# Substitutions in a minibinder against the tail terminator of *Leucobacter komagatae*

Target sequence: MSIRAQLGADLEAALPERKFRVVPHLGAVDRLAKPLVQLEQGTVSPSPGASGLRNVGVRVHVVTHLDGITEAAEDAVDALVLEVLDALESLRYLIVGTATKEVWGDTHLSYVIETDTLTRKVQP

Starting binder sequence: HSKGKLSKAEQAAIDKRLDELMDIYRLAAIKKLKHKQIYEAKGPNASKEDLQNLQQAKKNMLKAGAEYDKFDKEAAALN

Backbone model:
């Protein structure tokens, strides 16, 4: 199971039941019935001092289900990012960094949350 | 194949210890990052104590990484 798939499953379990759609990959954002969380594996880097480990950076995109850039969409995404941050911070293996507001496409207010996790290398 | 000579219980104990050592490294890396941020934010105003704290946090992180690597290598040698 990929790191994105594992994180997606754990995040969905930690979030309020049936409130968020969690997708462990990027994709086009069409009309949404509920808030969307998409996962992007953005970096893989060495772990200093631990040659048996790697750091994996995963960007977590929180996208409001509201169409357009409106006051309601802004209020919704600001509230939703706090819920997603709480869920991410409950995962012991995850380092949770900065959340930055963005516009997904030209039409959806969103946040991107930087996270990092460790993964074990296979010993030769 | 690397688990061919180990029981299921022995394999689980090894994986648990690797996860524990990885968690220790993760926490040490977070502490080192925090001290680095403090030191760099102060720039020329950073004290000798700020530098010493960063150096100690780095040493702790490197020691935790070495302990992970040592156990990981020993566990791999068990097959």
């Amino acid at each position: 199971m990929s790191i994105r798939a594992q994180l997606g499953a754990d995040l969905e379990a930690a979030l309020p039941e049936r409130k968020f759609r969690v997708v462990p990959h990027l994709g086009a954002v069409d009309r949404l019935a509920k808030p969307l969380v998409q996962l992007e594996q953005g970096t893989v880097s060495p772990s200093p001092g631990a040659s048996g480990l790697r750091n994996v950076g995963v960007r977590v995109h929180v996208v409001t289900h509201l169409d357009g850039i409106t006051e309601a969409a802004e209020d919704a995404v600001d509230a939703l990012v706090l819920e997603v941050l709480d869920a991410l911070e409950s995962l012991r293996y995850l380092i949770v960094g900065t959340a930055t507001k963005e516009v997904w496409g030209d039409t959806h207010l969103s946040y991107v949350i930087e996270t990092d996790t460790l993964t074990r290398k296979v010993q030769p | 194949h690397s688990k061919g000579k180990l029981s299921k219980a022995e394999q689980a104990a090894i994986d648990k210890r690797l996860d524990e050592l990885m968690d220790i490294y993760r926490l040490a890396a977070i502490k080192k990052l925090k001290h680095k941020q403090i030191y760099e934010a102060k720039g020329p105003n950073a004290s000798k104590e700020d530098l010493q704290n960063l150096q100690q946090a780095k040493k702790n992180m490197l020691k935790a990484g070495a302990e992970y690597d040592k156990f990981d290598k020993e566990a791999a040698a068990l097959n």

All structures and binding effects described here are computed predictions, not measurements.

## Tyr68 to Asn, Asp69 to Glu and Lys73 to Leu

With these substitutions, predicted binding gets much worse, and the mutant cannot be placed reliably on the target. All lie in the binder's second helix. In the parent, here the starting design, Tyr68 rests against target Gly52, Leu53 and Arg120, Asp69 hydrogen-bonds to target Ser51 and the backbone of Ser51 and Gly52, and Lys73 has no lasting contact. Asn lacks the ring's surface, and Glu may overreach the loop.

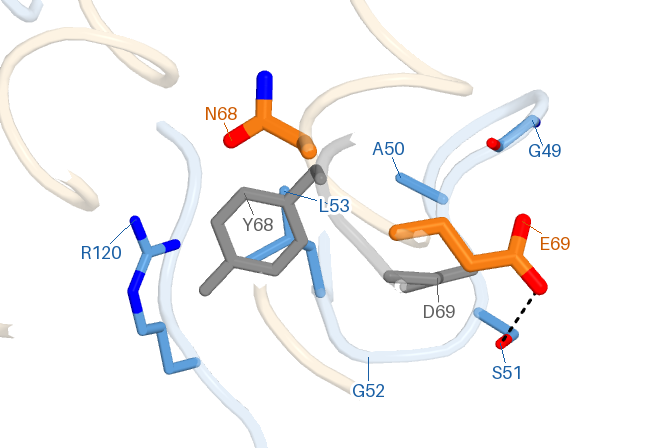
Asp69 to Glu and Tyr68 to Asn, with old side chains in gray, new ones in orange and target residues, including Ser51, Gly52 and Leu53, in blue. Throughout, dashed lines are the polar contacts of just the one model drawn; the description keeps to bonds found in a majority of the models.

## Asp15 to Glu, Asp69 to Arg and Asp72 to Leu

For this mutant, we would expect far weaker binding than the parent's, and its position is uncertain. Asp15, in the first helix, forms a salt bridge with target Arg120, which Glu could in principle keep. The other changes seem harsher: Arg cannot accept hydrogen bonds as Asp69 does, and Leu cannot reproduce the bond from second-helix Asp72 to target Gln123.

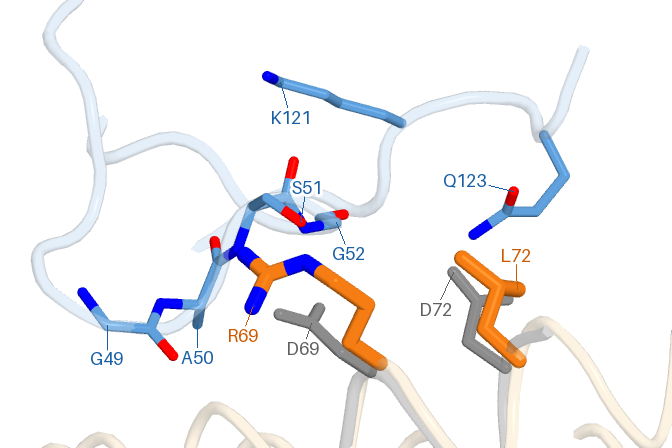
Asp69 to Arg and Asp72 to Leu, overlaid on the parent's pose near target Ser51, Gly52 and Gln123.

## Tyr25 to Arg, Arg26 to Asp and Met61 to Gln

Modelled binding is greatly diminished, with no dependable binding geometry. In the parent's first helix, Tyr25 contacts target Ser47, Pro48, Ala50, Leu53 and Leu118 and hydrogen-bonds to the Pro48 backbone. Arg26 bonds to the backbone of target Arg92 and lies against Ile95 and Leu118. Trading the ring for a charge and shortening Arg26 probably matter more than altering second-helix Met61, which only grazes target Pro48.

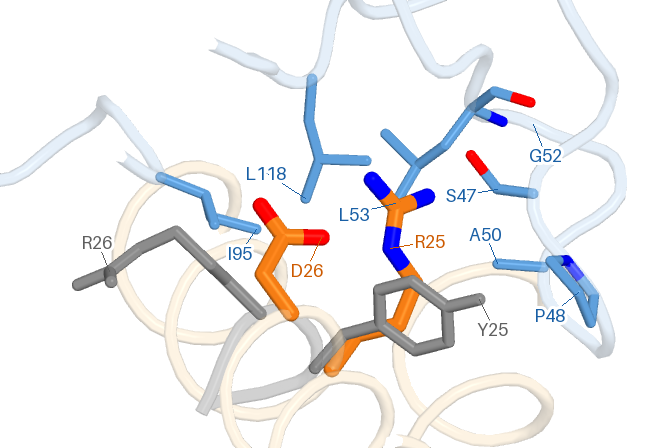
Arg26 to Asp and Tyr25 to Arg, overlaid on the parent's pose near target Pro48, Leu53, Ile95 and Leu118.

## Tyr25 to Phe, Arg26 to His and Leu62 to Ile

If these substitutions were made, binding would probably be severely compromised; no convincing complex emerges. Phe keeps the ring of Tyr25 but lacks the hydroxyl that presumably bonds to target Pro48, while His has less reach than Arg26. Leu62, in the second helix, merely brushes target Pro48 and Gly49, making it a less likely cause.

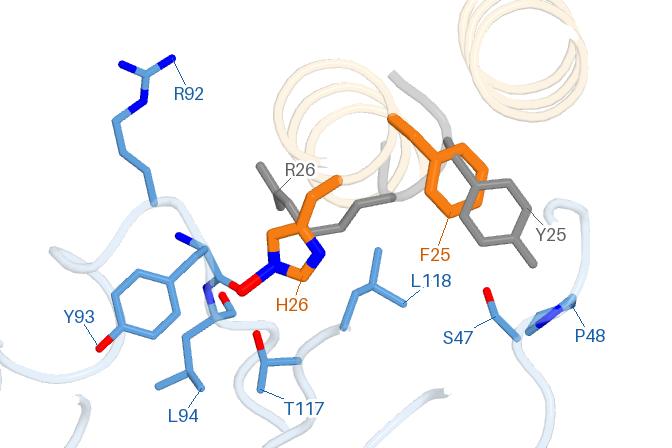
Arg26 to His and Tyr25 to Phe beside target Pro48, Arg92 and Leu118.

## Asp15 to Tyr, Met61 to Ser and Tyr68 to Phe

Here predicted binding gets much worse, and the binder's placement is unresolved. Tyr15 cannot form a salt bridge with target Arg120, which offers one explanation. Ser61 shortens a marginal contact and Phe68 removes only a hydroxyl, but their separate effects are unknown.

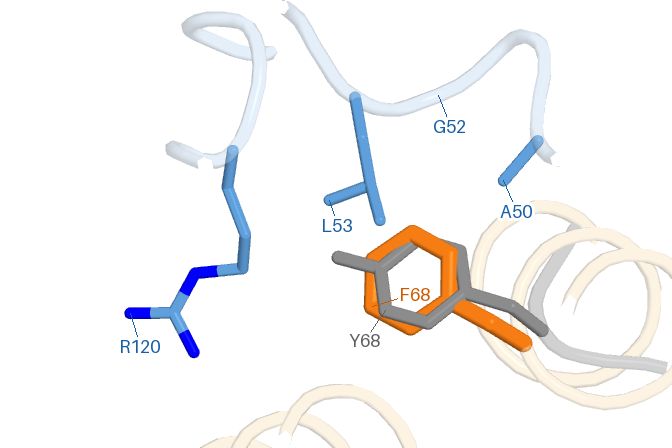
Tyr68 to Phe beside target Gly52, Leu53 and Arg120.

## Leu18 to Ile, Ile30 to Glu and Asp69 to Lys

We would expect this mutant, which has no well-defined pose, to bind far more weakly than the parent. In the first helix, Leu18 leans on target Arg120 and Ile30 on target Ile95. Ile18 changes the branching, Glu30 brings charge to a nonpolar contact, and Lys69 removes the acceptor facing the target's Ser51 loop. Any of these could contribute.

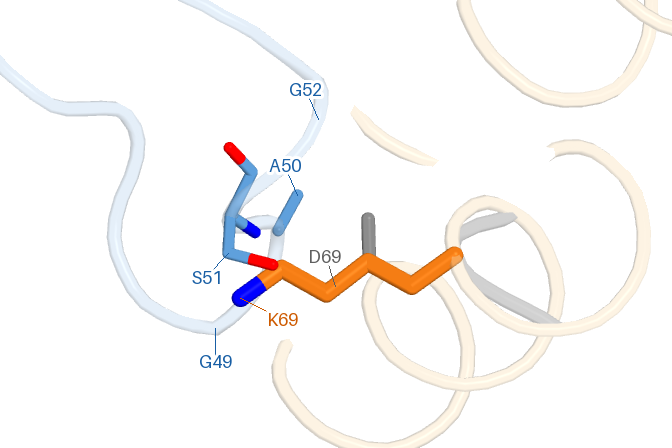
Asp69 to Lys, overlaid on the parent's pose beside target Gly49 to Gly52.

## Gln11 to Leu, Gln37 to Glu and Ala76 to Asp

Computed binding is essentially preserved, and the parent is kept. Positions 11 and 37, in the first helix, make no persistent target contact before or after. Ala76, late in the second helix, sits against target Gln123, whereas Asp only skims it, suggesting that this contact contributes little.

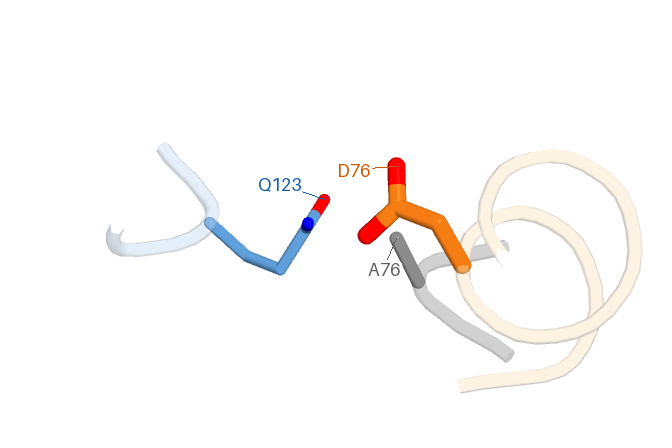
Ala76 to Asp beside target Gln123.

## Ala66 to Ser, Tyr68 to Leu and Asp72 to Gly

These second-helix substitutions would probably compromise binding badly, leaving no trustworthy pose. Ala66 is only in slight contact with target Gly49. Leu68 lacks the flat ring that covers target Gly52 and Leu53, while Gly72 gives up the side chain facing target Gln123 and may loosen the helix.

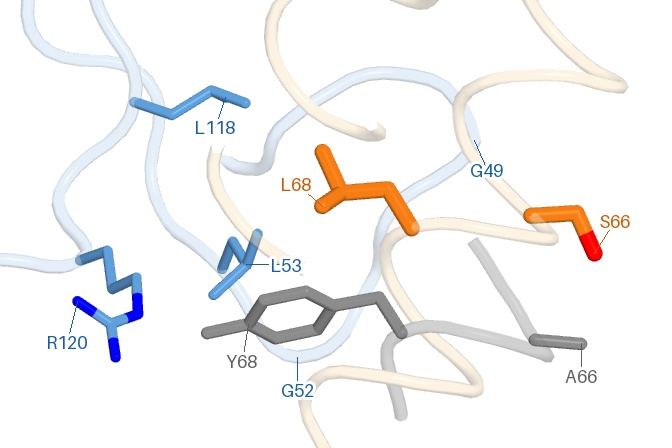
Tyr68 to Leu and Ala66 to Ser near target Gly49, Gly52, Leu53 and Arg120.

## Asp23 to Glu, Asp72 to Asn and Ala76 to Asp

When it comes to this combination, predicted binding gets better, and the mutant becomes the parent. Glu23, in the first helix, keeps the salt bridge with target Arg92, and Asn72 keeps the hydrogen bond to target Gln123, so that bond needs no charge. Asp76 again loosens its contact with Gln123.

Elsewhere, binder Asp19 gains a salt bridge with target Arg120, and Arg26 comes to lie against target Tyr93. A small resettling of the first helix may explain the gain, although no single substitution can be credited.

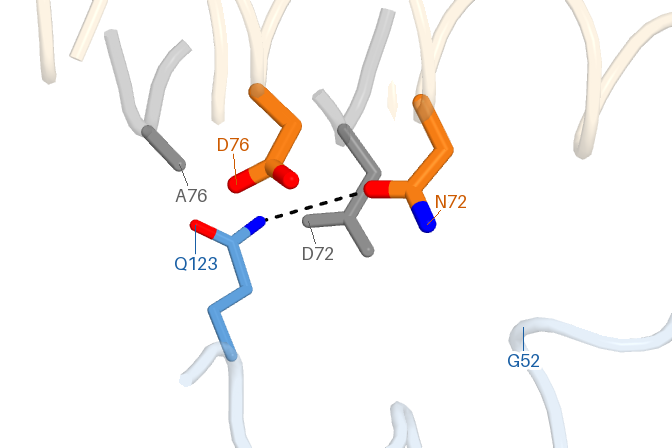
Asp72 to Asn and Ala76 to Asp near target Gly52 and Gln123.

## Met22 to Leu, Ile30 to Gln and Gln37 to Glu

For this first-helix mutant, we would expect stronger binding than the parent's, and all its substitutions are carried forward. Leu22 retains the contacts of Met with target Leu53 and Leu118 and adds Tyr93, suggesting that a branched side chain suits this nonpolar patch. Gln30 exchanges contact with target Ile95 for a hydrogen bond to the Val96 backbone. Glu37 bonds to target Thr98, which Gln only grazed.

Binder Ala29 now meets target Ile95, Arg26 shifts from Ile95 to Leu94, and Glu23 settles against Arg92. Glu37 made no lasting contact in the earlier mutant that carried it, so its bond may depend on the surrounding changes.

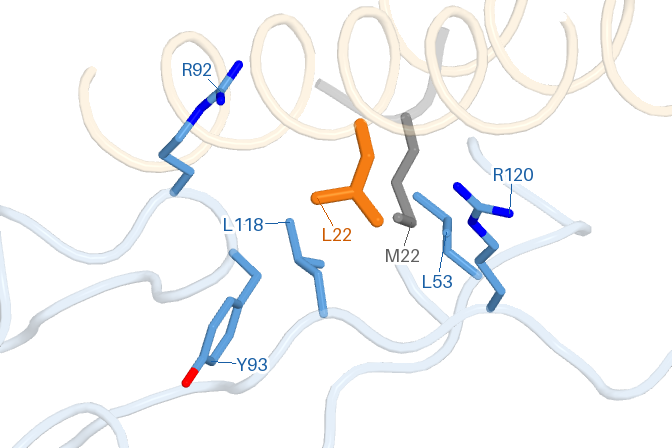
Met22 to Leu among target Leu53, Tyr93 and Leu118.

## Asp19 to Gln, Glu23 to Asp and Gly65 to Val

Predicted binding is sharply diminished, and the mutant has no settled position. Gln19 lacks the charge that pairs with target Arg120. Gly65, in the second helix, lightly touches target Gly49 and Ala50, where Val may find too little room. Asp23 is a less obvious cause, since it pairs with target Arg92 in the starting design.

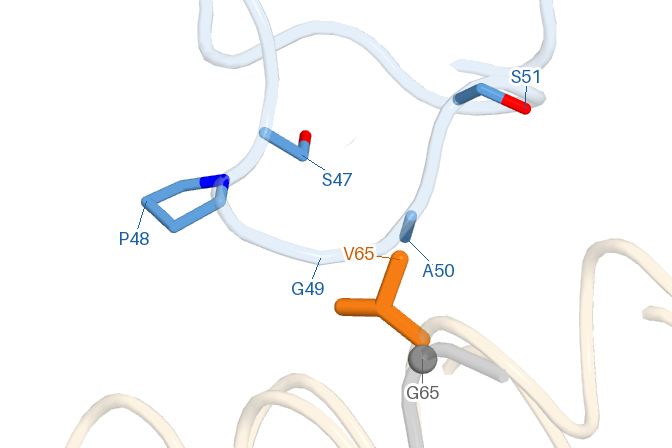
Gly65 to Val, overlaid on the parent's pose beside target Ser47 to Ser51.

## Met61 to Trp, Asp76 to Ser and Asn79 to Gln

If these changes were made, binding would probably suffer greatly, and no reliable complex is found. The parent's residues are all peripheral: Met61 brushes target Pro48, while Asp76 and Asn79, the latter in the terminal loop, brush target Gln123. Bulky Trp might crowd the target, but the contacts do not explain so large a loss.

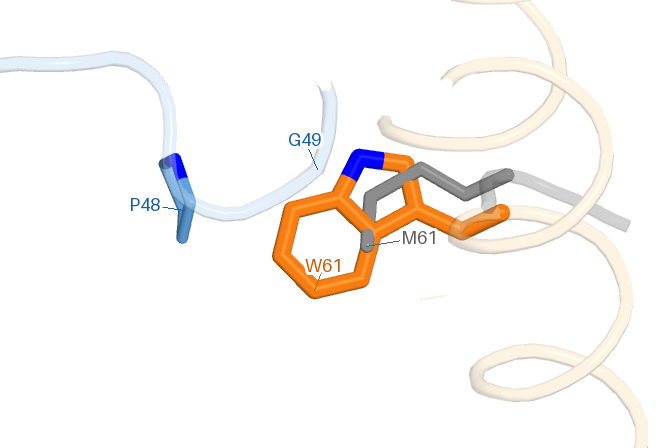
Met61 to Trp beside target Pro48 and Gly49.

## Asp19 to Tyr, Arg26 to Val and Tyr68 to Leu

With this combination, modelled binding gets much worse and the pose becomes indeterminate. In the parent, Arg26 stretches across target Arg92, Tyr93, Leu94 and Leu118 while bonding to the Arg92 backbone. Val has neither the length nor a side-chain donor. The mutant also loses the Asp19 charge facing target Arg120 and the Tyr68 ring, so the damage may be cumulative.

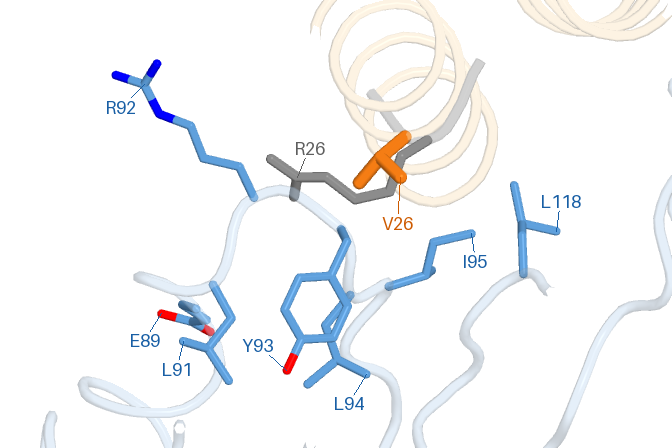
Arg26 to Val near target Arg92, Tyr93, Leu94 and Leu118.

## Gln30 to Ile, Leu33 to Ile and Asp76 to Ser

We would expect far weaker binding than the parent's, with the binder's position in doubt. Ile30 cannot supply the side-chain hydrogen bond to target Val96, although earlier parents bind in the models with Ile there. Leu33, in the first helix, skims target Ile95, Val96 and Gly97, and Asp76 is similarly marginal. The contacts account only partly for the result.

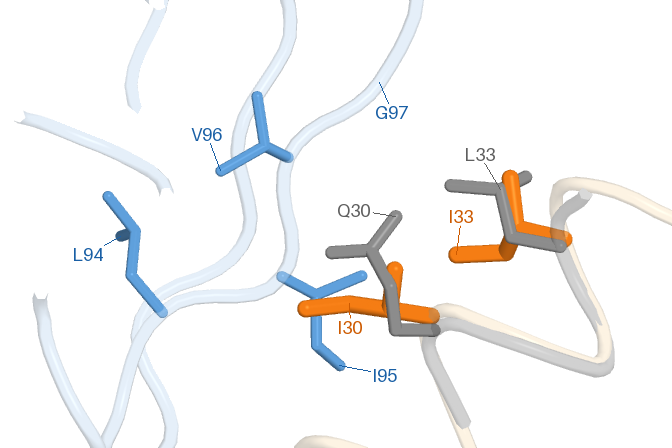
Gln30 to Ile and Leu33 to Ile, overlaid on the parent's pose beside target Leu94 to Gly97.

## Asp15 to Ser, Leu22 to Phe and Arg26 to Ala

Computed binding is greatly diminished, and no credible arrangement is found. The parent's Asp15 holds target Arg120 through both a salt bridge and a backbone hydrogen bond, and Ser removes the charge. Ala26 strips away most of a widely connected side chain, while Phe22 may be too large for the patch of target Leu53, Tyr93 and Leu118 that accommodates Met or Leu.

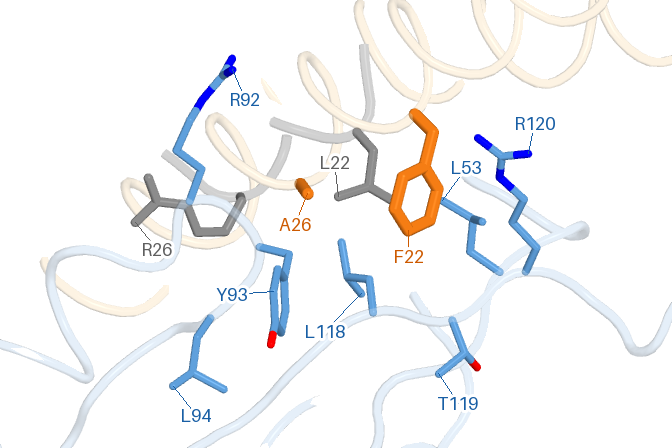
Arg26 to Ala and Leu22 to Phe near target Leu53, Arg92, Tyr93 and Leu118.

## Tyr25 to Gln, Tyr68 to Leu and Asn72 to Leu

Binding would probably be severely compromised in this mutant, which cannot be positioned with confidence. Both tyrosines lie against target Leu53 in the parent, so replacing them together probably leaves that strand residue poorly covered. Leu72 also forfeits the hydrogen bond that either Asp or Asn makes to target Gln123.

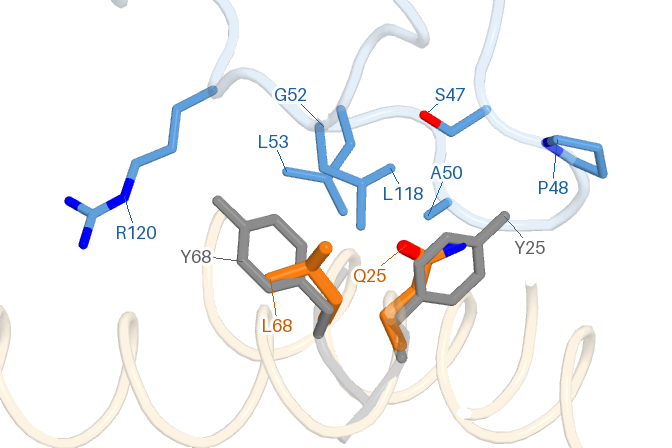
Tyr25 to Gln and Tyr68 to Leu, overlaid on the parent's pose near target Pro48, Gly52, Leu53 and Leu118.

## Arg26 to Tyr, Gly65 to Thr and Ala66 to Ser

Here predicted binding gets much worse, without a well-supported pose. Tyr26 is large, but its rigid ring may be unable to follow the path of Arg to the target's Arg92 backbone. Thr65, like Val, adds a branched side chain close to target Gly49 and Ala50, and Ser66 enlarges another residue facing that loop.

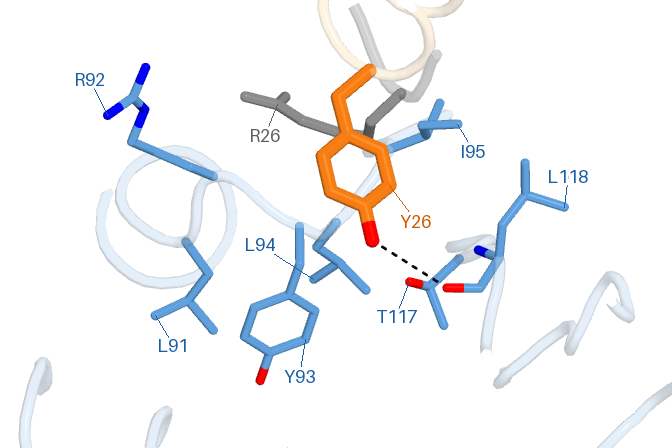
Arg26 to Tyr near target Arg92, Tyr93, Leu94 and Leu118.

## Glu23 to Asp, Leu33 to Ala and Asp69 to Trp

For this mutant, expected binding is far weaker than the parent's, and its orientation is unclear. Asp23 shortens the partner of target Arg92, and Ala33 trims a slight contact. Trp69 is the likeliest cause, putting a bulky ring where a small carboxylate bonds to target Ser51 and Gly52.

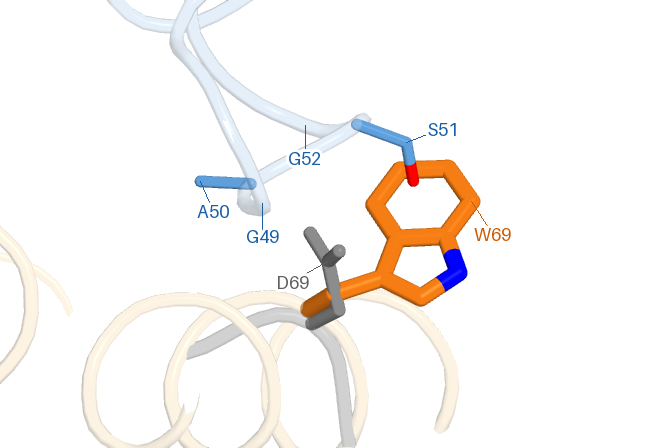
Asp69 to Trp, overlaid on the parent's pose beside target Gly49 to Gly52.

## Asp19 to Glu, Asp50 to Glu and Asp76 to Glu

Predicted binding is greatly diminished, although the new contacts can be traced. Glu19 only grazes target Arg120, and binder Asp15 loses its salt bridge to that residue too. Leu22 also parts from target Leu53. Position 50, in the binder's second helix, has no lasting contact either way.

Glu76 gains close contact and a hydrogen bond with target Gln123, Glu37 bonds to the backbone of target Thr98, and Met61 settles against target Pro48. These peripheral gains apparently cannot offset the losses around Arg120 and Leu53.

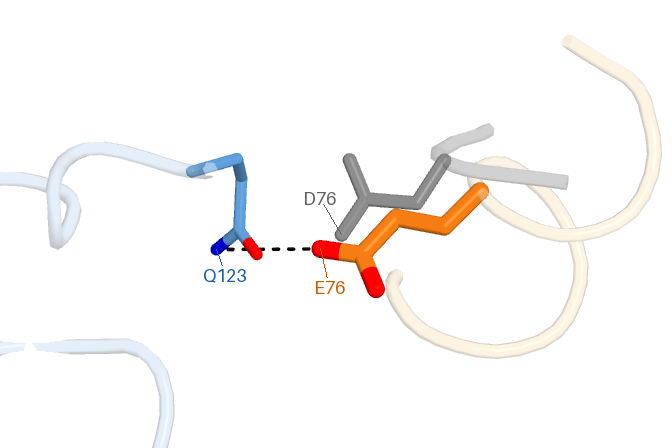
Asp76 to Glu beside target Gln123.

## The final design and what the target favors

The best design combines Met22 to Leu, Asp23 to Glu, Ile30 to Gln, Gln37 to Glu, Asp72 to Asn and Ala76 to Asp. Its interface is modelled with confidence, and its predicted binding is far better than the starting design's.

Final binder sequence: HSKGKLSKAEQAAIDKRLDELLEIYRLAAQKKLKHKEIYEAKGPNASKEDLQNLQQAKKNMLKAGAEYDKFNKEADALN

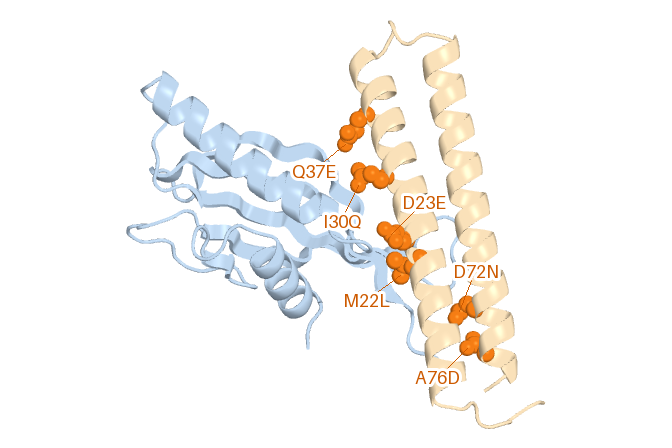
The final complex, with the target in pale blue, the binder in pale orange and side chains that differ from the start as orange spheres.

Because substitutions were always made in groups, preferences at single positions remain inferences. On the binder's first helix, the predictions favor short acidic side chains at 15 and 19 around target Arg120, with Leu18 alongside, and Glu23 opposite target Arg92. Leu22 and Tyr25 cover the patch around target Leu53 and Leu118, while the long, flexible Arg26 reaches the target's Arg92 backbone. Beyond Ala29, which rests on target Ile95, polar Gln30 and Glu37 bond to the target strand at Val96 and Thr98.

On the second helix, the predictions favor the Tyr68 ring over target Gly52 and Leu53, a compact Asp69 against the Ser51 loop, and a small polar residue such as Asn72 facing target Gln123. They disfavor replacing Tyr25, Arg26, Tyr68 or Asp69, even conservatively, adding bulk at Gly65, and trading the salt bridges with target Arg120 for contacts at the rim.